Engineer: The target is a protein-tyrosine-phosphatase from Bdelloidea, possibly one domain of it, and the site is a surface of helices and loops.

Target sequence: MNDISVETHESIDAARIAYLKDQMDVEDEELIYLNRILKLQYKRRELILNRNTPSVIIDNFLYQSDINDARNMNLLNKLGIRHIINTCNISLPKLITEKFNVLWINVVDDSNKNIAQYFYKTNDFLSSCKEKNEKVLVHCQMGISRSSSIILAYLIKYHHDSLFDAYDNLLNRHLFAAPNYRFFIQLIRYEKELHQIRTT

Starting minibinder: METPKEKFAKELIKEMREDIKKAKKTGEVSSEFVFEFLEMHNFLDVMKDDVGIDSKELEDLMQEFDELVDSSN

Computed backbone of the complex, before any changes:
């Protein structure tokens, strides 16, 4: 009898939940919430994939992309982008960093890393750009996990009451948005922190 | 003599590589493929220390995936 046939995609939700609880030092309520959030991806599984560059997250302000767009001087100039948050573990070319105001958040590509430690810094940067009415691009290597996490931290602070609603909205603008599970837990905890501040 | 977790991880990696190979051959990258691939990668990333998968192997899989998604536009 081969155990492996039982543990593939058919049993992933149950095995995934039990494993994540054991491995990630998370609470049951956090996993229930994460599971509910991940259903937002699932309900979109039949949508046509269209990788348009960059995604407009907030009209006339906030854009999201991979590293290729962040290196494209002509595209950045055409969009009127003045500021860039680089969430890659690799810096942008000197030509870009000399012409654009770049905040480099050197997040190592290991999912065990703490991205939440940057949320205050990136939210202050984004808020400053918004006050100046100046456009900003947030990117990582693929435009999937790190950049989405930074954008979600901004959206739950300034635009939505919950991570669930922020992520639902983000997926409508950038279907590729998929923070890794540890980053999602950090976002869930950040939402809780923000709610505690609001109620004190 | 593999543990059940080691065998499971190997089959996930094999499935991810087969899915990439199939998508390269057909030229079709669906939202379902993207989300399922990312889910498998997330699960492997969480379990990697238990089963001895190094970060480079996971990084290489994500690089292949990224190249595939970029070329399918």
């Amino acid at each position: 009898m081969n155990d492996i046939s039982v543990e593939t995609h058919e049993s992933i939700d149950a095995a995934r939940i039990a494993y994540l609880k054991d491995q990630m030092d998370v609470e049951d309520e956090e996993l229930i919430y994460l599971n509910r959030i991940l259903k937002l991806q699932y309900k979109r599984r039949e949508l046509i994939l269209n990788r348009n560059t960059p995604s407009v997250i907030i009209d006339n302000f906030l854009y999201q992309s991979d590293i290729n767009d962040a290196r494209n001087m002509n595209l950045l100039n055409k969009l009127g982008i003045r500021h860039i948050i680089n969430t890659c573990n690799i810096s942008l070319p000197k030509l870009i960093t000399e012409k654009f105001n770049v905040l480099w958040i050197n997040v190592v590509d290991d999912s065990n890393k703490n991205i939440a430690q940057y949320f205050y810094k990136t939210n202050d940067f984004l808020s400053s750009c918004k006050e100046k009415n100046e456009k900003v691009l947030v990117h990582c290597q693929m435009g999937i996990s790190r950049s989405s996490s930074i954008i979600l931290a901004y959206l739950i602070k300034y635009h939505h009451d919950s991570l669930f609603d922020a992520y639902d909205n983000l997926l409508n603008r950038h279907l590729f948005a998929a923070p890794n599970y540890r980053f999602f837990i950090q976002l869930i905890r950040y939402e809780k922190e923000l709610h505690q501040i609001r109620t004190t | 003599m593999e543990t059940p977790k080691e065998k499971f991880a190997k089959e996930l990696i094999k499935e991810m590589r087969e899915d990439i190979k199939k998508a390269k051959k057909t030229g079709e990258v669906s939202s379902e493929f993207v989300f399922e691939f990312l889910e498998m990668h997330n699960f492997l990333d969480v379990m990697k220390d238990d089963v001895g998968i190094d970060s480079k192997e996971l990084e290489d899989l994500m690089q292949e995936f990224d190249e595939l998604v970029d070329s399918s536009n």

Analyst: The binder's second helix runs from the target's Arg45 loop to the helix bearing Arg16 and Tyr19, while its third helix meets target Met142, Phe176 and Arg51. All structures and binding outcomes here are computed, not measured.

Engineer: True or false: K7V, S31Q, M40I and M47F together would cost some binding.

Analyst: True, the predicted loss is large. Binder Ser31 originally hydrogen-bonds to target Leu47's backbone, and Met47 rests on target Tyr19; Lys7 and Met40 have no steady partner. This candidate has no reliable placement, and no single edit can be blamed.

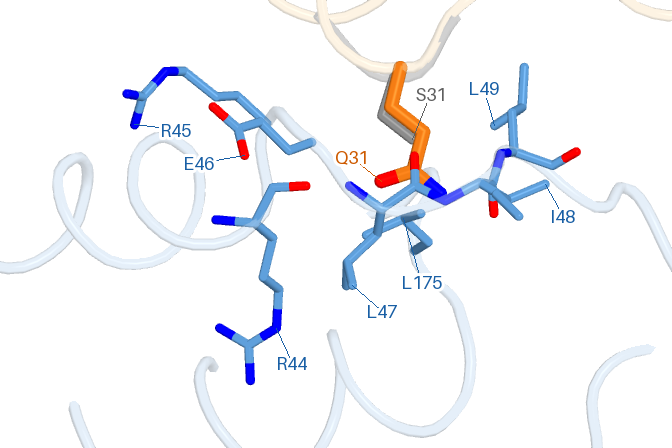
S31Q overlaid on the parent pose, with the old side chain gray, the new one orange, and target residues including Arg45 and Leu47 blue. These views use one predicted model apiece and draw its polar contacts as dashes; the text counts only contacts that most of the models share.

Engineer: Does the F8Y, M47A candidate bind more tightly than the parent sequence?

Analyst: No, predicted binding is far weaker. Binder Phe8, in the first helix, has no steady target contact. Shortening Met47 could uncover target Tyr19, but the complex is too uncertain to confirm that.

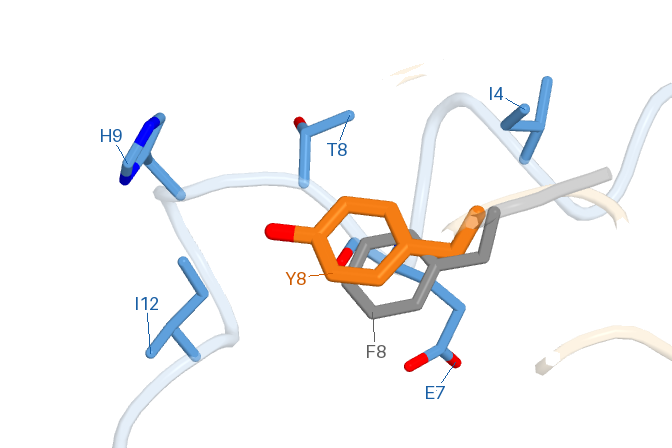
F8Y overlaid on the parent pose near target Ile4, Thr8 and Ile12.

Engineer: What happens to binding if we go with M40R?

Analyst: It is predicted to fall sharply, with no dependable bound arrangement. Binder Met40 has no lasting contact to lose, so perhaps the new positive charge sits poorly near target Arg16.

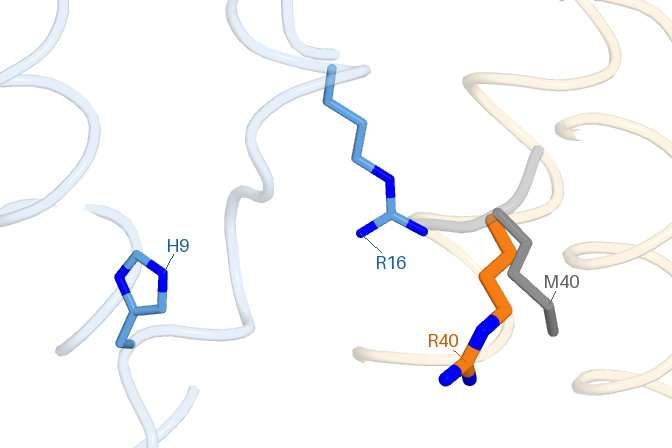
M40R with target His9 and Arg16.

Engineer: Does the F8L, S31A, F35L, D66E candidate retain less affinity?

Analyst: Yes, much less is predicted. In the parent sequence, Ser31 touches target Arg45, Phe35 meets target Gln41 and Leu175, and binder Asp66 lies against target Met142. Smaller side chains may loosen the fit, though the new contacts are unresolved.

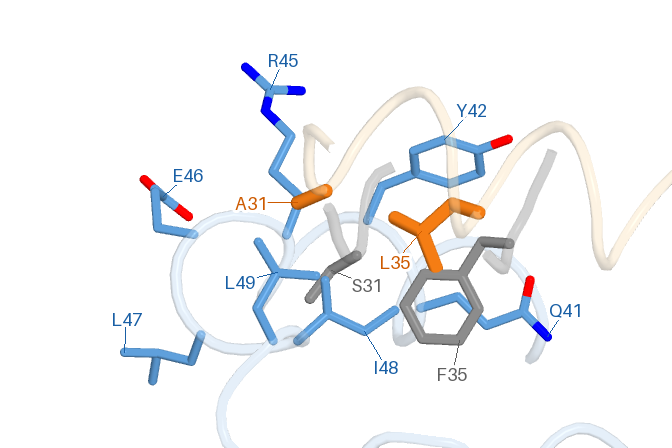
S31A and F35L with target Gln41, Arg45 and Leu47.

Engineer: Can I order K7R, F8Y, F35E and E39D together without worrying about losing binding?

Analyst: No, expect a steep drop. Binder Phe35 gives way to a charge beside nonpolar target Leu175, and shortening Glu39 could strain its salt bridge to target Arg16. Both explanations are inferences, since no trustworthy pose emerges.

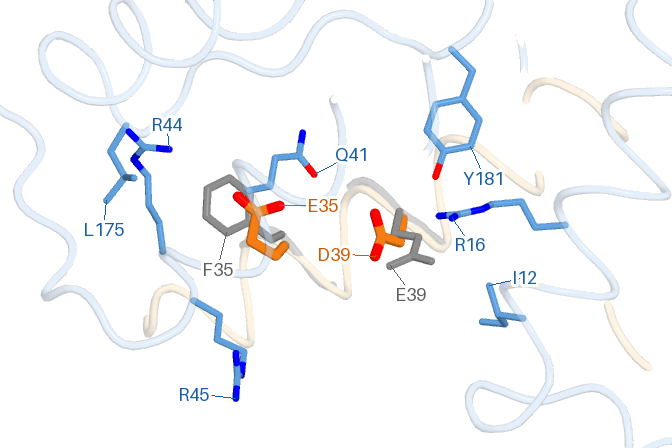
F35E and E39D overlaid on the parent pose near target Arg16, Gln41 and Leu175.

Engineer: True or false: K5Y with E59L would cost some binding.

Analyst: True, predicted binding falls. Binder Tyr5 keeps lysine's contact with target Tyr19 and adds a hydrogen bond to target Asp22, while position 59 stays unengaged. Elsewhere, contacts shift: binder Val34 replaces Val29 against target Leu49, and Val46 leaves target Gln23. These exchanges don't clearly explain the loss.

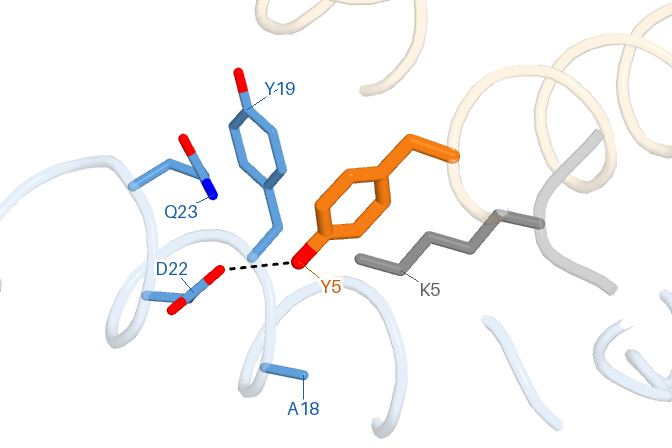
K5Y with target Tyr19 and Asp22.

Engineer: Does F8N alone bind more tightly than the parent sequence?

Analyst: No, it is predicted to bind far more weakly, with no settled placement. Since binder Phe8 has no steady target partner, a small polar replacement may instead disturb the binder's own packing.

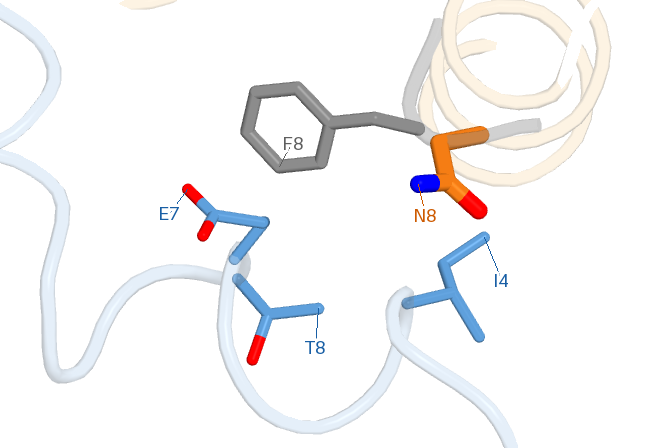
F8N overlaid on the parent pose near target Ile4, Glu7 and Thr8.

Engineer: And what happens with F8L?

Analyst: Predicted binding weakens, though less than with asparagine, and the pose is again uncertain. Leucine's hydrophobic side chain may partly stand in for the ring.

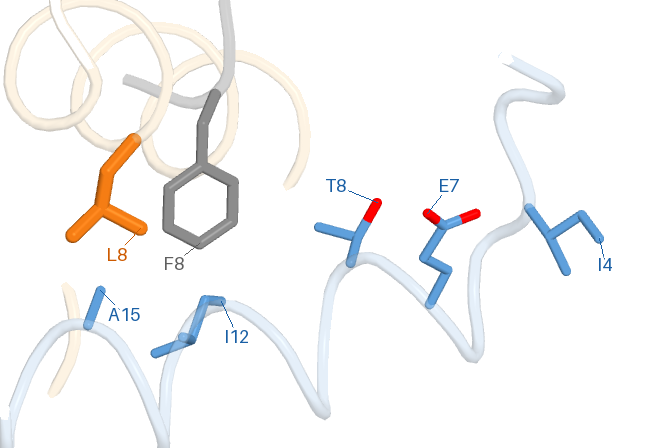
F8L with target Thr8, Ile12 and Ala15.

Engineer: Does the F43L, V46L candidate retain less affinity?

Analyst: No, it is predicted to hold much more, and it becomes the parent sequence. In the second helix, Leu43 keeps phenylalanine's contact with target Arg16 but trades Tyr19 for Ile12 and Ala15. Binder Leu46 keeps valine's target partners Leu20 and Met24 and exchanges Gln23 for Tyr19. Binder Glu39 also swaps its salt bridge for a hydrogen bond to target His9. The leucines seem to fit this largely nonpolar helix face better, though neither is tested alone.

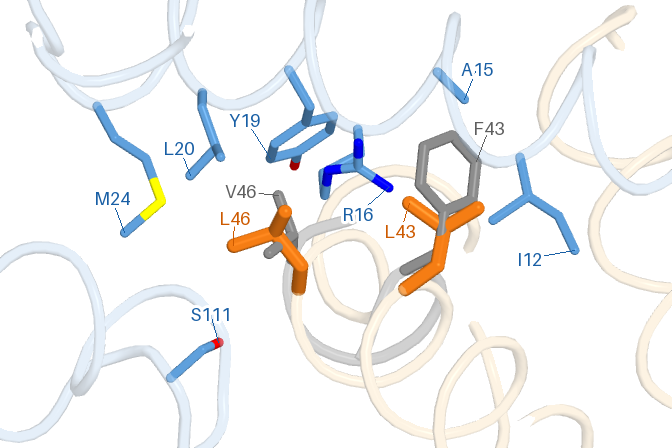
F43L and V46L with target Ile12, Ala15, Tyr19 and Leu20.

Engineer: Can I order E32I with L46W without risking binding?

Analyst: No, a large drop is predicted, and the candidate cannot be placed reliably. Binder Glu32 lies against target Arg45, their backbones hydrogen-bonded. Isoleucine might upset that pairing, or tryptophan might crowd the space Leu46 fills beside target Tyr19 and Leu20.

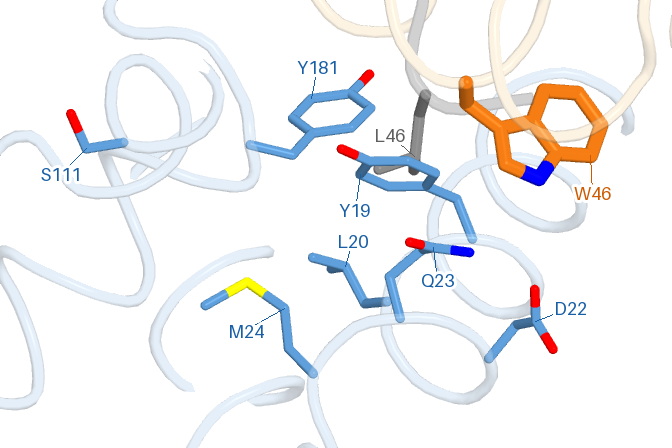
L46W with target Tyr19, Leu20 and Met24.

Engineer: True or false: L46T with M47A would cost some binding.

Analyst: True, a great deal in the prediction. Binder Thr46 leaves target Tyr19, Leu20 and Met24 for Arg182. Ala47 still touches target Tyr19, but binder Asp50 loses its hydrogen bond there. New polar contacts elsewhere apparently cannot repay the lost hydrophobic packing.

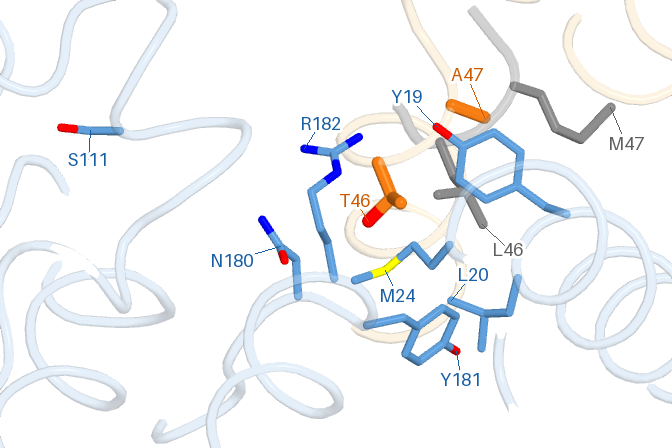
L46T and M47A with target Tyr19, Leu20 and Arg182.

Engineer: Does D66F bind more tightly than the parent sequence?

Analyst: Yes, predicted binding is tighter, so the edit is carried forward. Binder Phe66, in the third helix, keeps the contact with target Met142 and also reaches the target's own Asp66. A ring probably covers methionine better than a carboxylate does, and the swap removes negative charge near that target acid. Farther off, binder Asp45 gains a salt bridge to target Arg182.

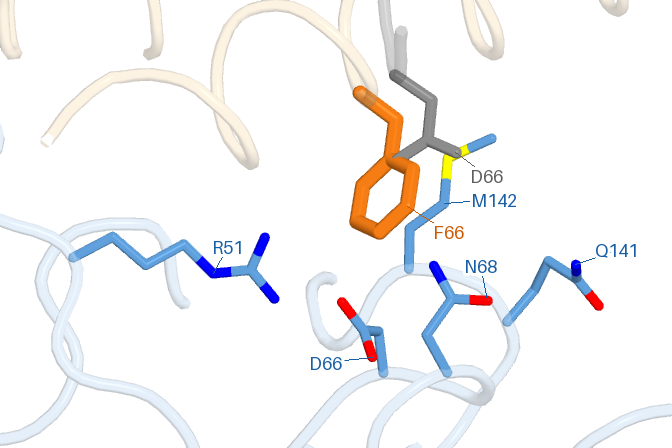
D66F with target Asp66 and Met142.

Engineer: What happens if we go with E15Q, S30T, S31L and L43V?

Analyst: Predicted binding improves, and all four join the parent sequence. Binder Leu31 preserves serine's backbone pairing with target Leu47 and spreads from target Arg45 onto Arg44, Leu47, Leu49 and Leu175. Thr30 settles against target Ile48, where Ser30 only grazed the loop. Val43 keeps target Ile12 but loses Ala15, and binder position 15 remains peripheral. Better coverage of the hydrophobic loop is a plausible cause, but no edit is isolated.

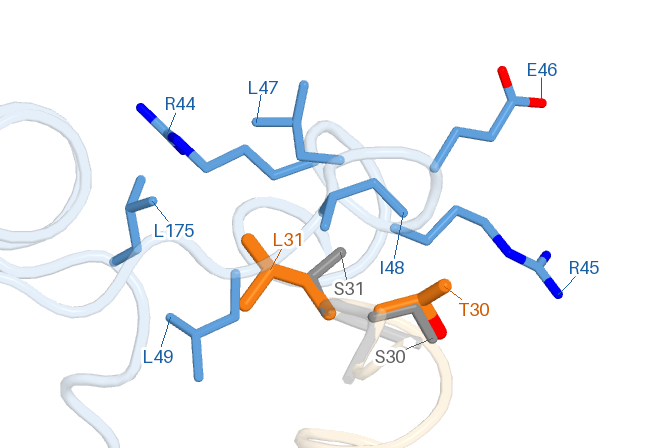
S31L and S30T with target Leu47, Ile48, Leu49 and Leu175.

Engineer: Does E11K retain less affinity?

Analyst: No, predicted affinity is about the same, and the parent sequence stays. Binder Glu11 touches target Ile4 while lysine finds no steady partner, suggesting that contact matters little.

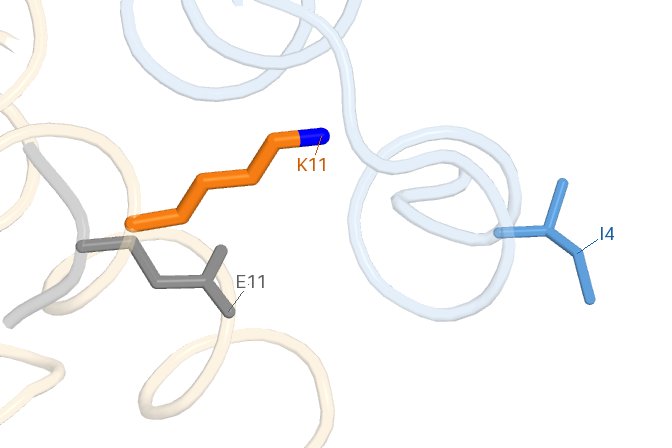
E11K with target Ile4.

Engineer: Can I order F35L with F66E without worrying about losing binding?

Analyst: No, binding is expected to drop. Binder Leu35 keeps target Gln41 and gains Arg45, but loses the ring's contacts with Phe176 and Ala178. Glu66 still touches target Met142 while restoring negative charge near target Asp66. Binder Glu28 and Val29 also release target Ile48 and Leu49. Either edit could be responsible.

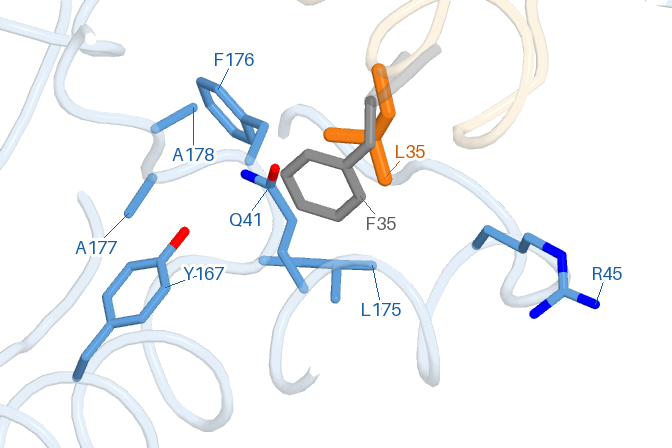
F35L with target Gln41, Arg45, Phe176 and Ala178.

Engineer: Which design comes out best overall?

Analyst: The one carrying E15Q, S30T, S31L, F43V, V46L and D66F relative to the start. Its predicted binding is far better, and its interface is modelled with confidence.

Final sequence: METPKEKFAKELIKQMREDIKKAKKTGEVTLEFVFEFLEMHNVLDLMKDDVGIDSKELEDLMQEFFELVDSSN

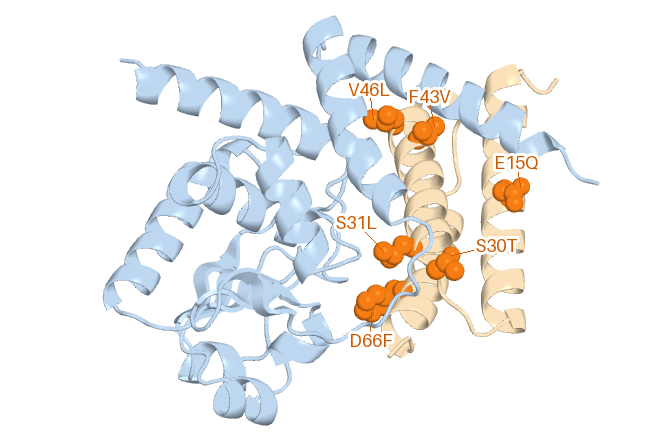
The final complex, with the target pale blue, the binder pale orange and side chains changed from the start as orange spheres.

Engineer: So what does this target want from a binder?

Analyst: The predictions favor hydrophobic side chains sized to each patch. On the binder, that means valine or leucine at 43 against target Ile12, leucine at 46 against target Tyr19 and Leu20, and Leu31 with Thr30 along the target's Leu47 to Leu49 stretch. They also favor phenylalanine at 35 by target Phe176 and at 66 by target Met142, the latter being the only gain traced to a single edit. Around these, binder Glu39 hydrogen-bonds to target His9 and Tyr42, while Asp45 and Asp70 form salt bridges to target Arg182 and Arg51.

The predictions argue against replacing binder Phe8 with asparagine or leucine, or Met40 with arginine, although neither starts with a steady target contact. They also disfavor an acid at 66 and, on the less certain evidence of combined edits, losing the ring at 35 or putting bulky tryptophan or small, polar threonine at 46.